# Antibody mutations against a Cro/CI family transcriptional regulator

The target was a Cro/CI family transcriptional regulator from Pasteurellaceae, or possibly one domain of it. Its site comprised helical surfaces and an adjoining loop, approached by an antibody Fv.

Target sequence: MTPIEKAIQAVGSQAKLAKALGKKSQFIYRMKKKDGKIATQDISPDKWAEVTGLRKAELFPDYQD

Starting Fv: VH: QVQLQQSGDDLVKPGASVKLSCKASGYTFTSFSMDWIKQRPGQGLEWIGRIIISLNLIYYNEIFKGKATLTVDISSSTAYIQLSSLSSEDSAVYFCARLDRRLRAMDYWGQGTSVTVSS VL: DIQMTQSPASLSASVGETVTITCRTSGDVGIDLAWYQQKQGKSPQLLVYNANNLADGVPSRFSGSGSVTQYTLKISSLQPEDFGNYYCQHSYGVSLTFGGGTKVEIK

Structure prediction before any mutation:
């Protein structure tokens, strides 16, 4: 599963994830269609982890601590 | 020292609602999530839901949607659970517990509040 | 959804014995498993988090182990204060589930 797919599963749906982030559903869709990696330009790694309940290592597997 | 002080026990009529409180002290209230757990007499633990306090973001166990409503009052460092349309199945002890996201576990628990729904 | 089967449902043991409680999961939960102790009439207390880490103040006779779908809580050299109920817990994302519990009684 890609990082964005893990985030969707952790919250229950793409719509729920988008709502929890204060974003439209297309924000999530773009990441799914591109490479499945989570972008941090608009939403911090800490907020992704807080909203999803996942560890940063699960969301950002290509980064060290 | 971290403490979660829950409201006193309640005896309530079927069909009514009840609102239980959980007052936190000894830590920064908005830095943690608060979970609620149900335990019927002689039964196991059942997770009700979580509120991420800093975001006012609420997640429910599906079986408690429509039954439980989680809220917080940040100014008083107090979490609440409201239980609606009470029936005998709702008679239980209700715990609040602080979730530590790094542990993915509840490291501090309130003392529990017993709700008894009269027949 | 991840289902959890905790076994045994109850056991009887003497002070000084070693006991093992098992939690099996329907899918891989990685390190996302915790154990709680609940003495009669009291709130649960965290014993183990992240499968094998002891919580602060928990005696070293408690140990957690396992991975993937099978997890164990071991209590070496049971003490009188160890009798009570034990629960495993897993979480994934924002969801959380408890095992059915194990009652540990004095023989």

Binder residues are marked HC (heavy chain) or LC (light chain) and numbered sequentially along each chain; unmarked residues are the target's. Initially, CDR-H2 lay against Ala20, Glu50 and Val51, CDR-H3 reached from Ala49 to Glu58, CDR-L1 and CDR-L2 met Arg55, and CDR-L3 covered Ala10 and its neighbours. All structures and binding outcomes came from computation rather than measurement. Each mutant was built from and compared with the baseline, the best design up to that point.

## Mutant 1

Predicted affinity after HC Arg101→Leu and LC Gly93→Leu was greatly reduced, and neither was kept. HC Arg101 had rested on Ala49 and Glu50, while LC Gly93 had grazed Ala10 and the stretch from Thr52 to Leu54. The mutant could not be placed reliably, so crowding by a leucine in the glycine's space was only a possible cause.

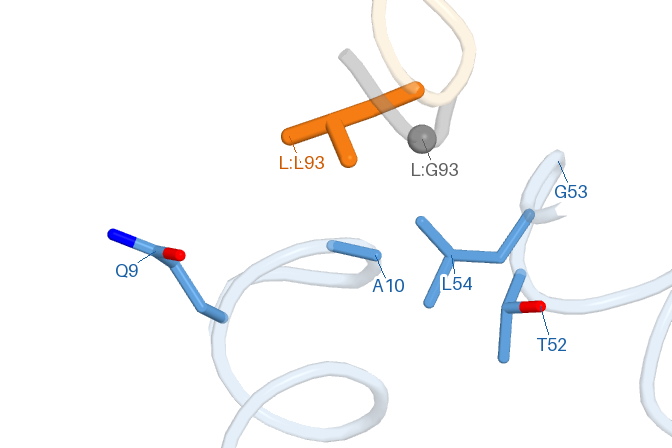
LC Gly93→Leu beside Ala10, Thr52, Gly53 and Leu54, with the old side chain gray, the new one orange and target residues blue. The close-ups each come from a single predicted structure, whose polar contacts are dashed; only those that persist from model to model count as bonds in the text.

## Mutant 2

Compared with the baseline, the binder carrying HC Ser54→Arg, LC Ile31→Val and LC Asp32→Glu showed essentially no change in predicted affinity and was not adopted. HC Arg54 turned a hydrogen bond with Glu50 into a salt bridge, and LC Glu32 preserved the bridge to Arg55. The shorter LC Val31 lost Arg55, and HC Tyr59 left Val11, so gains and losses may have cancelled.

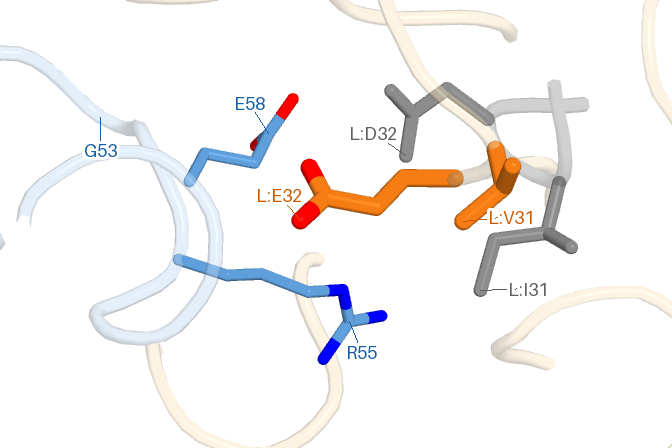
LC Asp32→Glu and LC Ile31→Val with Gly53, Arg55 and Glu58.

## Mutant 3

HC Arg104→Gln, LC Gly93→Phe and LC Val94→Tyr yielded a binder predicted to be far looser, leaving the baseline in place. HC Arg104 had bonded to the Gly53 backbone and paired with Glu58; LC Val94 had touched Thr52 and shared a backbone hydrogen bond with Ala10. No dependable complex emerged. Adjacent aromatic rings may have overfilled the space around CDR-L3.

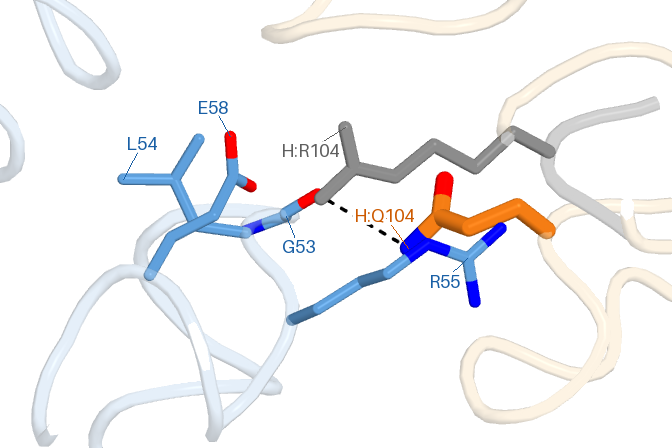
HC Arg104→Gln with Gly53, Leu54, Arg55 and Glu58.

## Mutant 4

Computed affinity after HC Arg101→Val, HC Arg104→Glu and LC Tyr92→Met fell sharply, and the set was dropped. Both arginines had faced target glutamates, and LC Tyr92 had covered Gln9, Ala10 and Leu54. The new binding position was uncertain, but removing positive charges and adding a carboxylate near Glu58 plausibly suited this surface poorly.

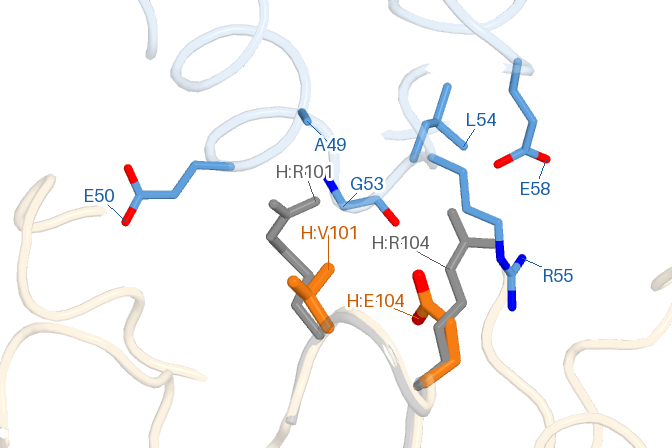
HC Arg104→Glu and HC Arg101→Val, laid onto the earlier design's pose, with Glu50, Arg55 and Glu58.

## Mutant 5

The binder carrying HC Leu55→Tyr and HC Arg104→His showed a gain in predicted affinity and became the baseline. HC Tyr55 extended the leucine's contact with Glu50 to include Lys47. HC His104 stayed against Arg55 but gave up Gly53, Leu54 and Glu58. HC Ser54 also lost its bond to Glu50, and HC Tyr59 left Val11. Broader ring packing, relief of repulsion between the arginines, or both may have outweighed those losses.

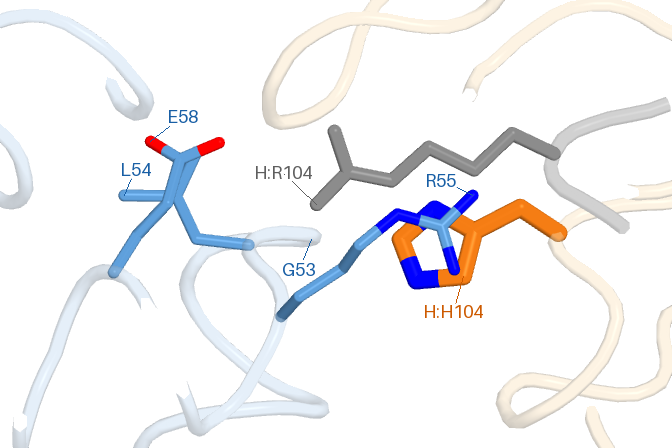
HC Arg104→His with Gly53, Leu54, Arg55 and Glu58.

## Mutant 6

HC Tyr55→Trp, HC Leu57→Pro and LC Tyr92→Leu gave much looser modelled binding and were discarded. HC Trp55 kept Lys47 but exchanged Glu50 for Leu21 and Val51. HC Pro57 retained Ala20 without Val51, and LC Leu92 lost the tyrosine's contact with Ala10. The larger indole apparently did not compensate, and proline may also have strained CDR-H2.

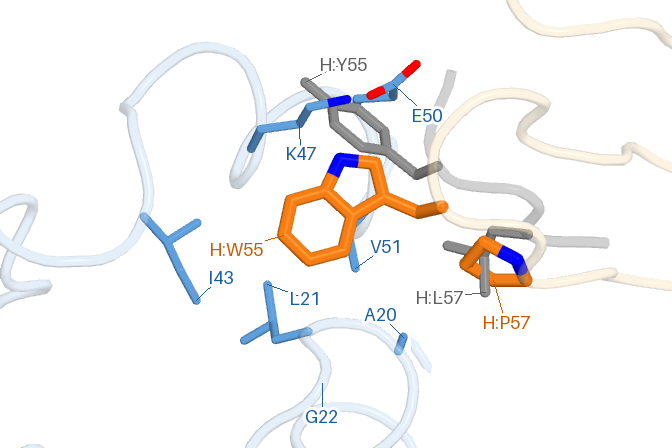
HC Tyr55→Trp and HC Leu57→Pro with Ala20, Leu21, Lys47, Glu50 and Val51.

## Mutant 7

Expected affinity after HC Tyr55→Ala and HC Leu57→Asp was much lower, so the baseline stood. Alanine reached neither Lys47 nor Glu50, and aspartate kept Ala20 but lost Val51. HC Ile52 left Glu50, although HC Ser54 regained it, and HC Tyr59 traded its Val51 backbone bond for Val11 contact. Stripping hydrophobic bulk from CDR-H2 probably loosened its fit.

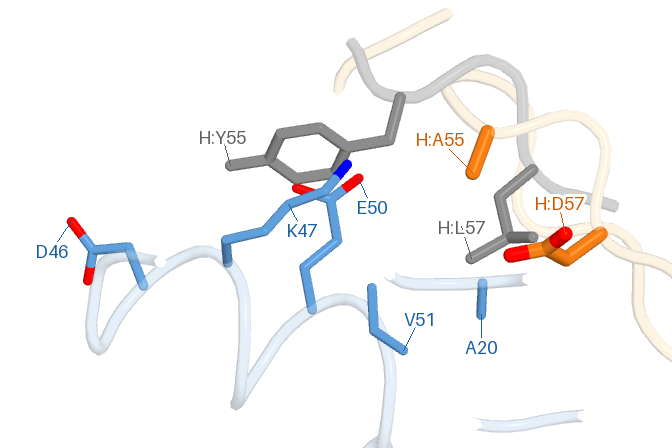
HC Leu57→Asp and HC Tyr55→Ala with Ala20, Lys47, Glu50 and Val51.

## Mutant 8

Against the baseline, the binder carrying HC Leu57→Tyr and LC Ile31→Thr showed a large loss of predicted affinity and was set aside. HC Tyr57 lay on Lys19 and Ala20 instead of spanning Ala20 and Val51. LC Thr31 only brushed Arg55, where isoleucine had packed. Either loss of aliphatic contact could have contributed.

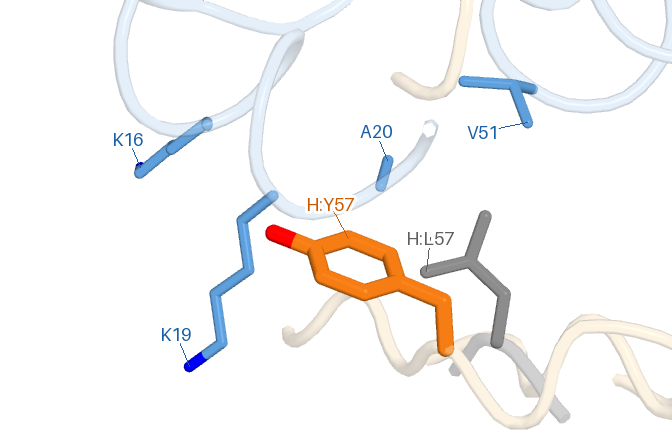
HC Leu57→Tyr with Lys16, Lys19, Ala20 and Val51.

## Mutant 9

HC Tyr55→Asp and HC Arg102→Phe produced a binder computed to be far weaker, and neither was retained. HC Asp55 formed a salt bridge with Lys47 but put negative charge beside Glu50, which HC Ser54 again bonded. HC position 102 only skimmed Arg55 in either form. Lost ring packing and added repulsion probably outweighed the new bonds.

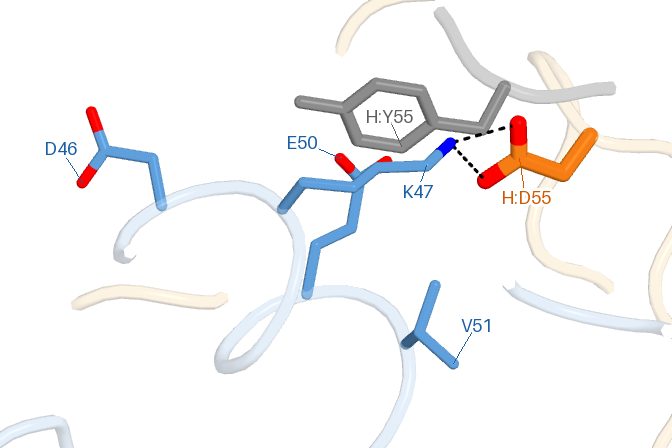
HC Tyr55→Asp with Asp46, Lys47, Glu50 and Val51.

## Mutant 10

Predicted affinity after HC Tyr55→Phe and HC Leu103→Asn was reduced, and the baseline stayed. Phenylalanine preserved the packing on Lys47 and Glu50, HC position 103 remained marginal to Arg55, and the HC Arg102 backbone gained a hydrogen bond to Arg55. These contacts did not explain the decline, which could not be assigned to the missing hydroxyl alone.

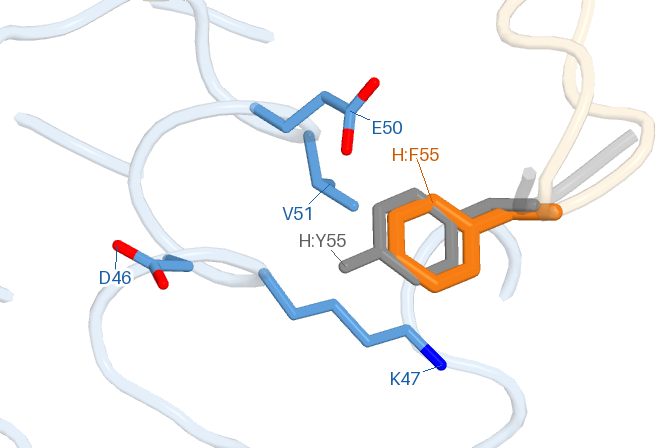
HC Tyr55→Phe with Asp46, Lys47, Glu50 and Val51.

## Mutant 11

The binder carrying HC Ser33→Ala and LC Asp32→Asn showed about the same modelled affinity as the baseline and did not replace it. HC Ala33 lost only a glancing contact with Glu50. LC Asn32 held Arg55 through a hydrogen bond instead of a salt bridge, suggesting that a neutral acceptor could serve there.

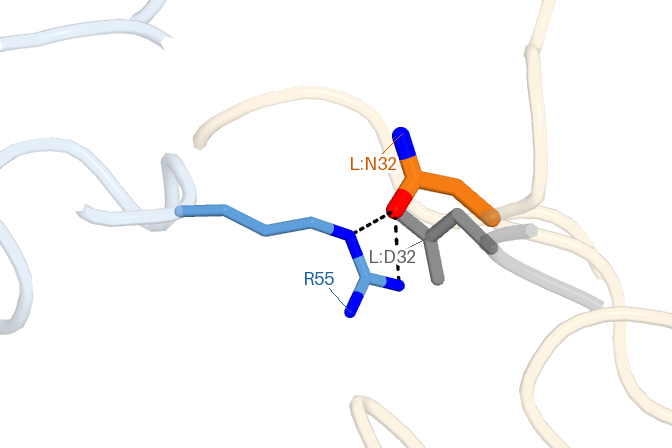
LC Asp32→Asn with Arg55.

## Mutant 12

HC Arg101→Lys and LC Tyr92→His yielded a binder predicted to be tighter, and both were carried forward. In the baseline, HC Arg101 had bridged to Asp46 and lain on Ala49 and Glu50, close to the positive Lys56. Lysine instead packed and paired with Glu50, avoiding that repulsion.

LC His92 exchanged Ala10 for Leu54 and Glu58, hydrogen bonding to the latter. LC Gly93 gained a backbone bond to Gly53, and LC Asp32 added packing on Arg55. Better charge pairing or a closer fit along the loop could have explained the gain.

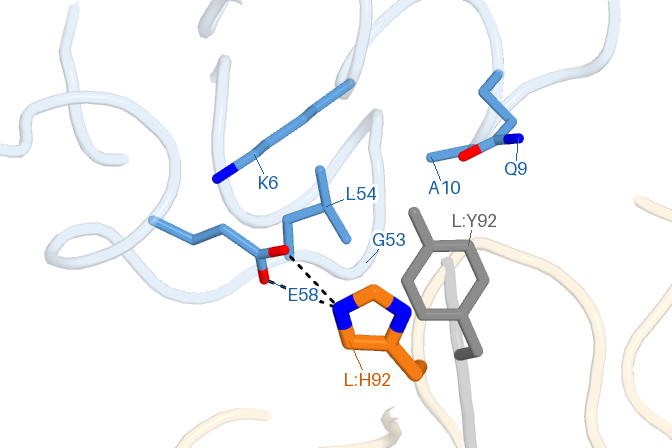
LC Tyr92→His with Ala10, Gly53, Leu54 and Glu58.

## Mutant 13

Computed affinity after HC Ser54→His, HC Leu103→Glu and LC Asp32→Glu dropped steeply, and none was kept. HC His54 lost a faint Glu50 contact, while HC Glu103 remained peripheral. LC Glu32 still bridged to Arg55 but lost packing there and approached Glu58. LC Gly93 lost its Gly53 bond, although other bonds formed. Excess negative charge may have hurt, but LC Glu32 had been tolerated in mutant 2.

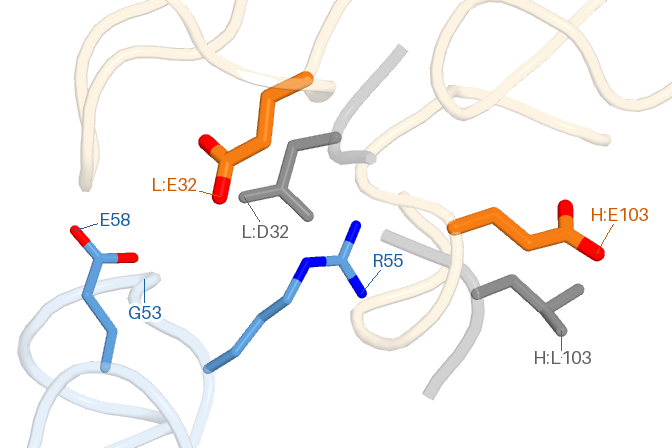
LC Asp32→Glu and HC Leu103→Glu with Gly53, Arg55 and Glu58.

## Mutant 14

Relative to the baseline, the binder carrying HC Tyr55→Asn and HC Lys101→Arg showed a large loss of expected affinity and was dropped. The small amide scarcely reached Ala20, Lys47 and Val51, and arginine moved the salt bridge from Glu50 back to Asp46. Both plausibly weakened the hold around Glu50, despite its renewed bond with HC Ser54.

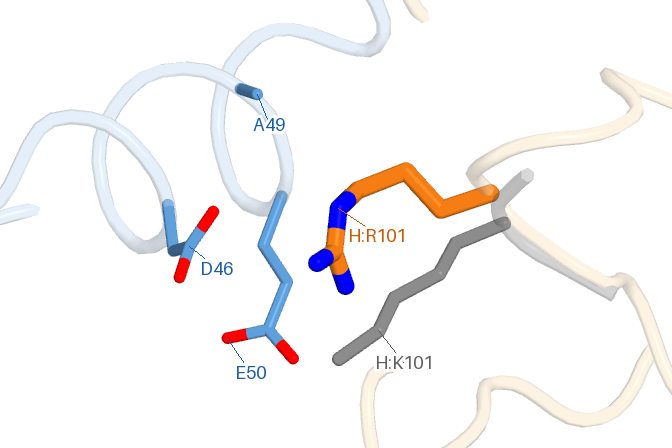
HC Lys101→Arg with Asp46, Ala49 and Glu50.

## Mutant 15

HC Ile52→Glu and HC Leu103→Ser gave far looser predicted binding and were not adopted. HC Ile52 had rested against Glu50, whereas HC Leu103 had hardly met Arg55. No trustworthy arrangement was found for the mutant. Replacing a hydrophobic neighbour of Glu50 with another acid was a likely, though unisolated, cause.

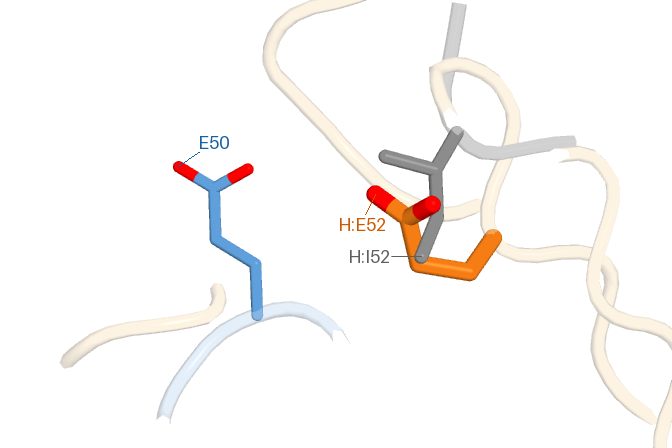
HC Ile52→Glu with Glu50.

## Mutant 16

Modelled affinity after LC Asp32→Pro and LC Gly93→Tyr was greatly reduced, leaving the baseline unchanged. Proline gave up both packing and charge pairing with Arg55. LC Tyr93 bonded to Gln9 and touched Ala10 and Leu54, but the Gly53 backbone bond disappeared. LC His92 lost its Leu54 packing and Glu58 bond, and HC Leu57 left Val51, suggesting a wider displacement of the interface.

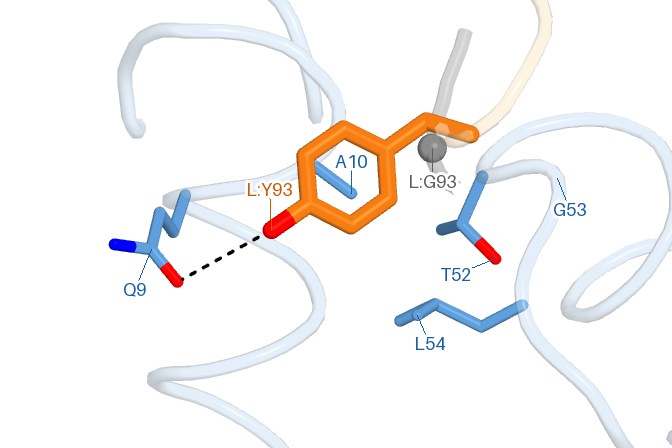
LC Gly93→Tyr with Gln9, Ala10, Gly53 and Leu54.

## Mutant 17

The binder carrying HC Leu57→Met, LC Ile31→Trp and LC Gly93→Tyr showed far lower predicted affinity than the baseline and was discarded. HC Leu57 had spanned Ala20 and Val51, LC Ile31 had touched Arg55, and LC Gly93 had bonded to Gly53. The new contacts could not be established, but the result fitted the inference that bulky replacements for this glycine lacked room.

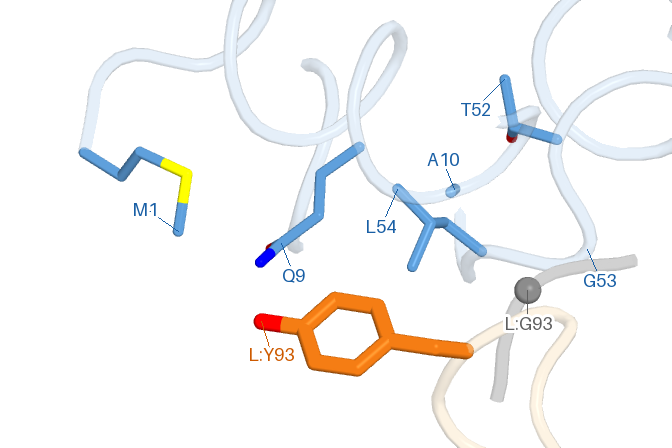
LC Gly93→Tyr with Met1, Gln9, Ala10, Gly53 and Leu54.

## Mutant 18

HC Ser31→Gly, LC Asn50→Ser and LC Ser91→Thr yielded a binder computed to be tighter, which became the baseline. LC Ser50 preserved the hydrogen bond to Arg55 with a shorter side chain. LC Thr91 grazed Gly53 as serine had, and HC position 31 had no lasting contact in either form. LC His92 lost its bond to Glu58, so the contacts left the gain unexplained.

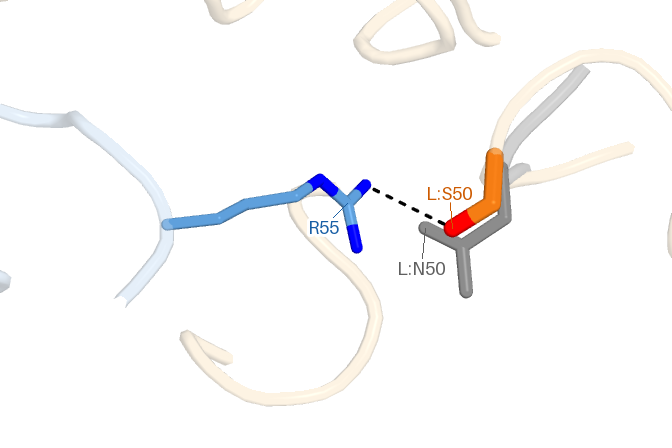
LC Asn50→Ser with Arg55.

## The resulting design

Mutant 18 was the best overall, with a confidently modelled interface and far better predicted binding than the start. It carried HC Ser31→Gly, HC Leu55→Tyr, HC Arg101→Lys, HC Arg104→His, LC Asn50→Ser, LC Ser91→Thr and LC Tyr92→His.

Final Fv: VH: QVQLQQSGDDLVKPGASVKLSCKASGYTFTGFSMDWIKQRPGQGLEWIGRIIISYNLIYYNEIFKGKATLTVDISSSTAYIQLSSLSSEDSAVYFCARLDKRLHAMDYWGQGTSVTVSS VL: DIQMTQSPASLSASVGETVTITCRTSGDVGIDLAWYQQKQGKSPQLLVYSANNLADGVPSRFSGSGSVTQYTLKISSLQPEDFGNYYCQHTHGVSLTFGGGTKVEIK

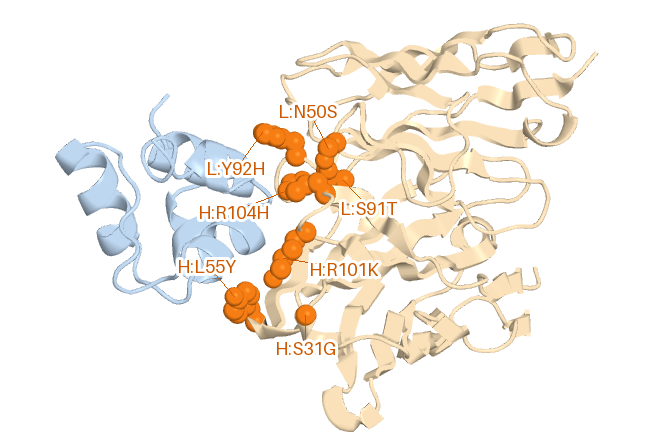
The whole final complex, with the target pale blue, the binder pale orange and side chains differing from the start as orange spheres.

## What the predictions favored

Mutations always came in groups, so preferences at single positions remained inferences. Around Glu50 and Val51, the predictions favored hydrophobic packing with a well-placed positive charge: HC Ile52 against Glu50, HC Tyr55 across Lys47 and Glu50, HC Leu57 between Ala20 and Val51, and HC Lys101 paired with Glu50. HC Tyr59 added a hydrogen bond to the Val51 backbone.

Around Arg55, they favored packing from HC His104 and LC Ile31, with hydrogen bond acceptors at LC position 32 (aspartate or asparagine) and LC Ser50. Along the neighbouring loop, LC His92 covered Leu54, LC Val94 met Val11 and Thr52, and LC Gly93 allowed backbone pairing with Gly53.

The predictions disfavored designs with bulk at LC position 93, proline at HC position 57 or LC position 32, acids at HC positions 52, 55 or 57, or any tested replacement of HC Tyr55 or HC Leu57. A new salt bridge or hydrogen bond was no assurance of better predicted binding when existing packing was lost.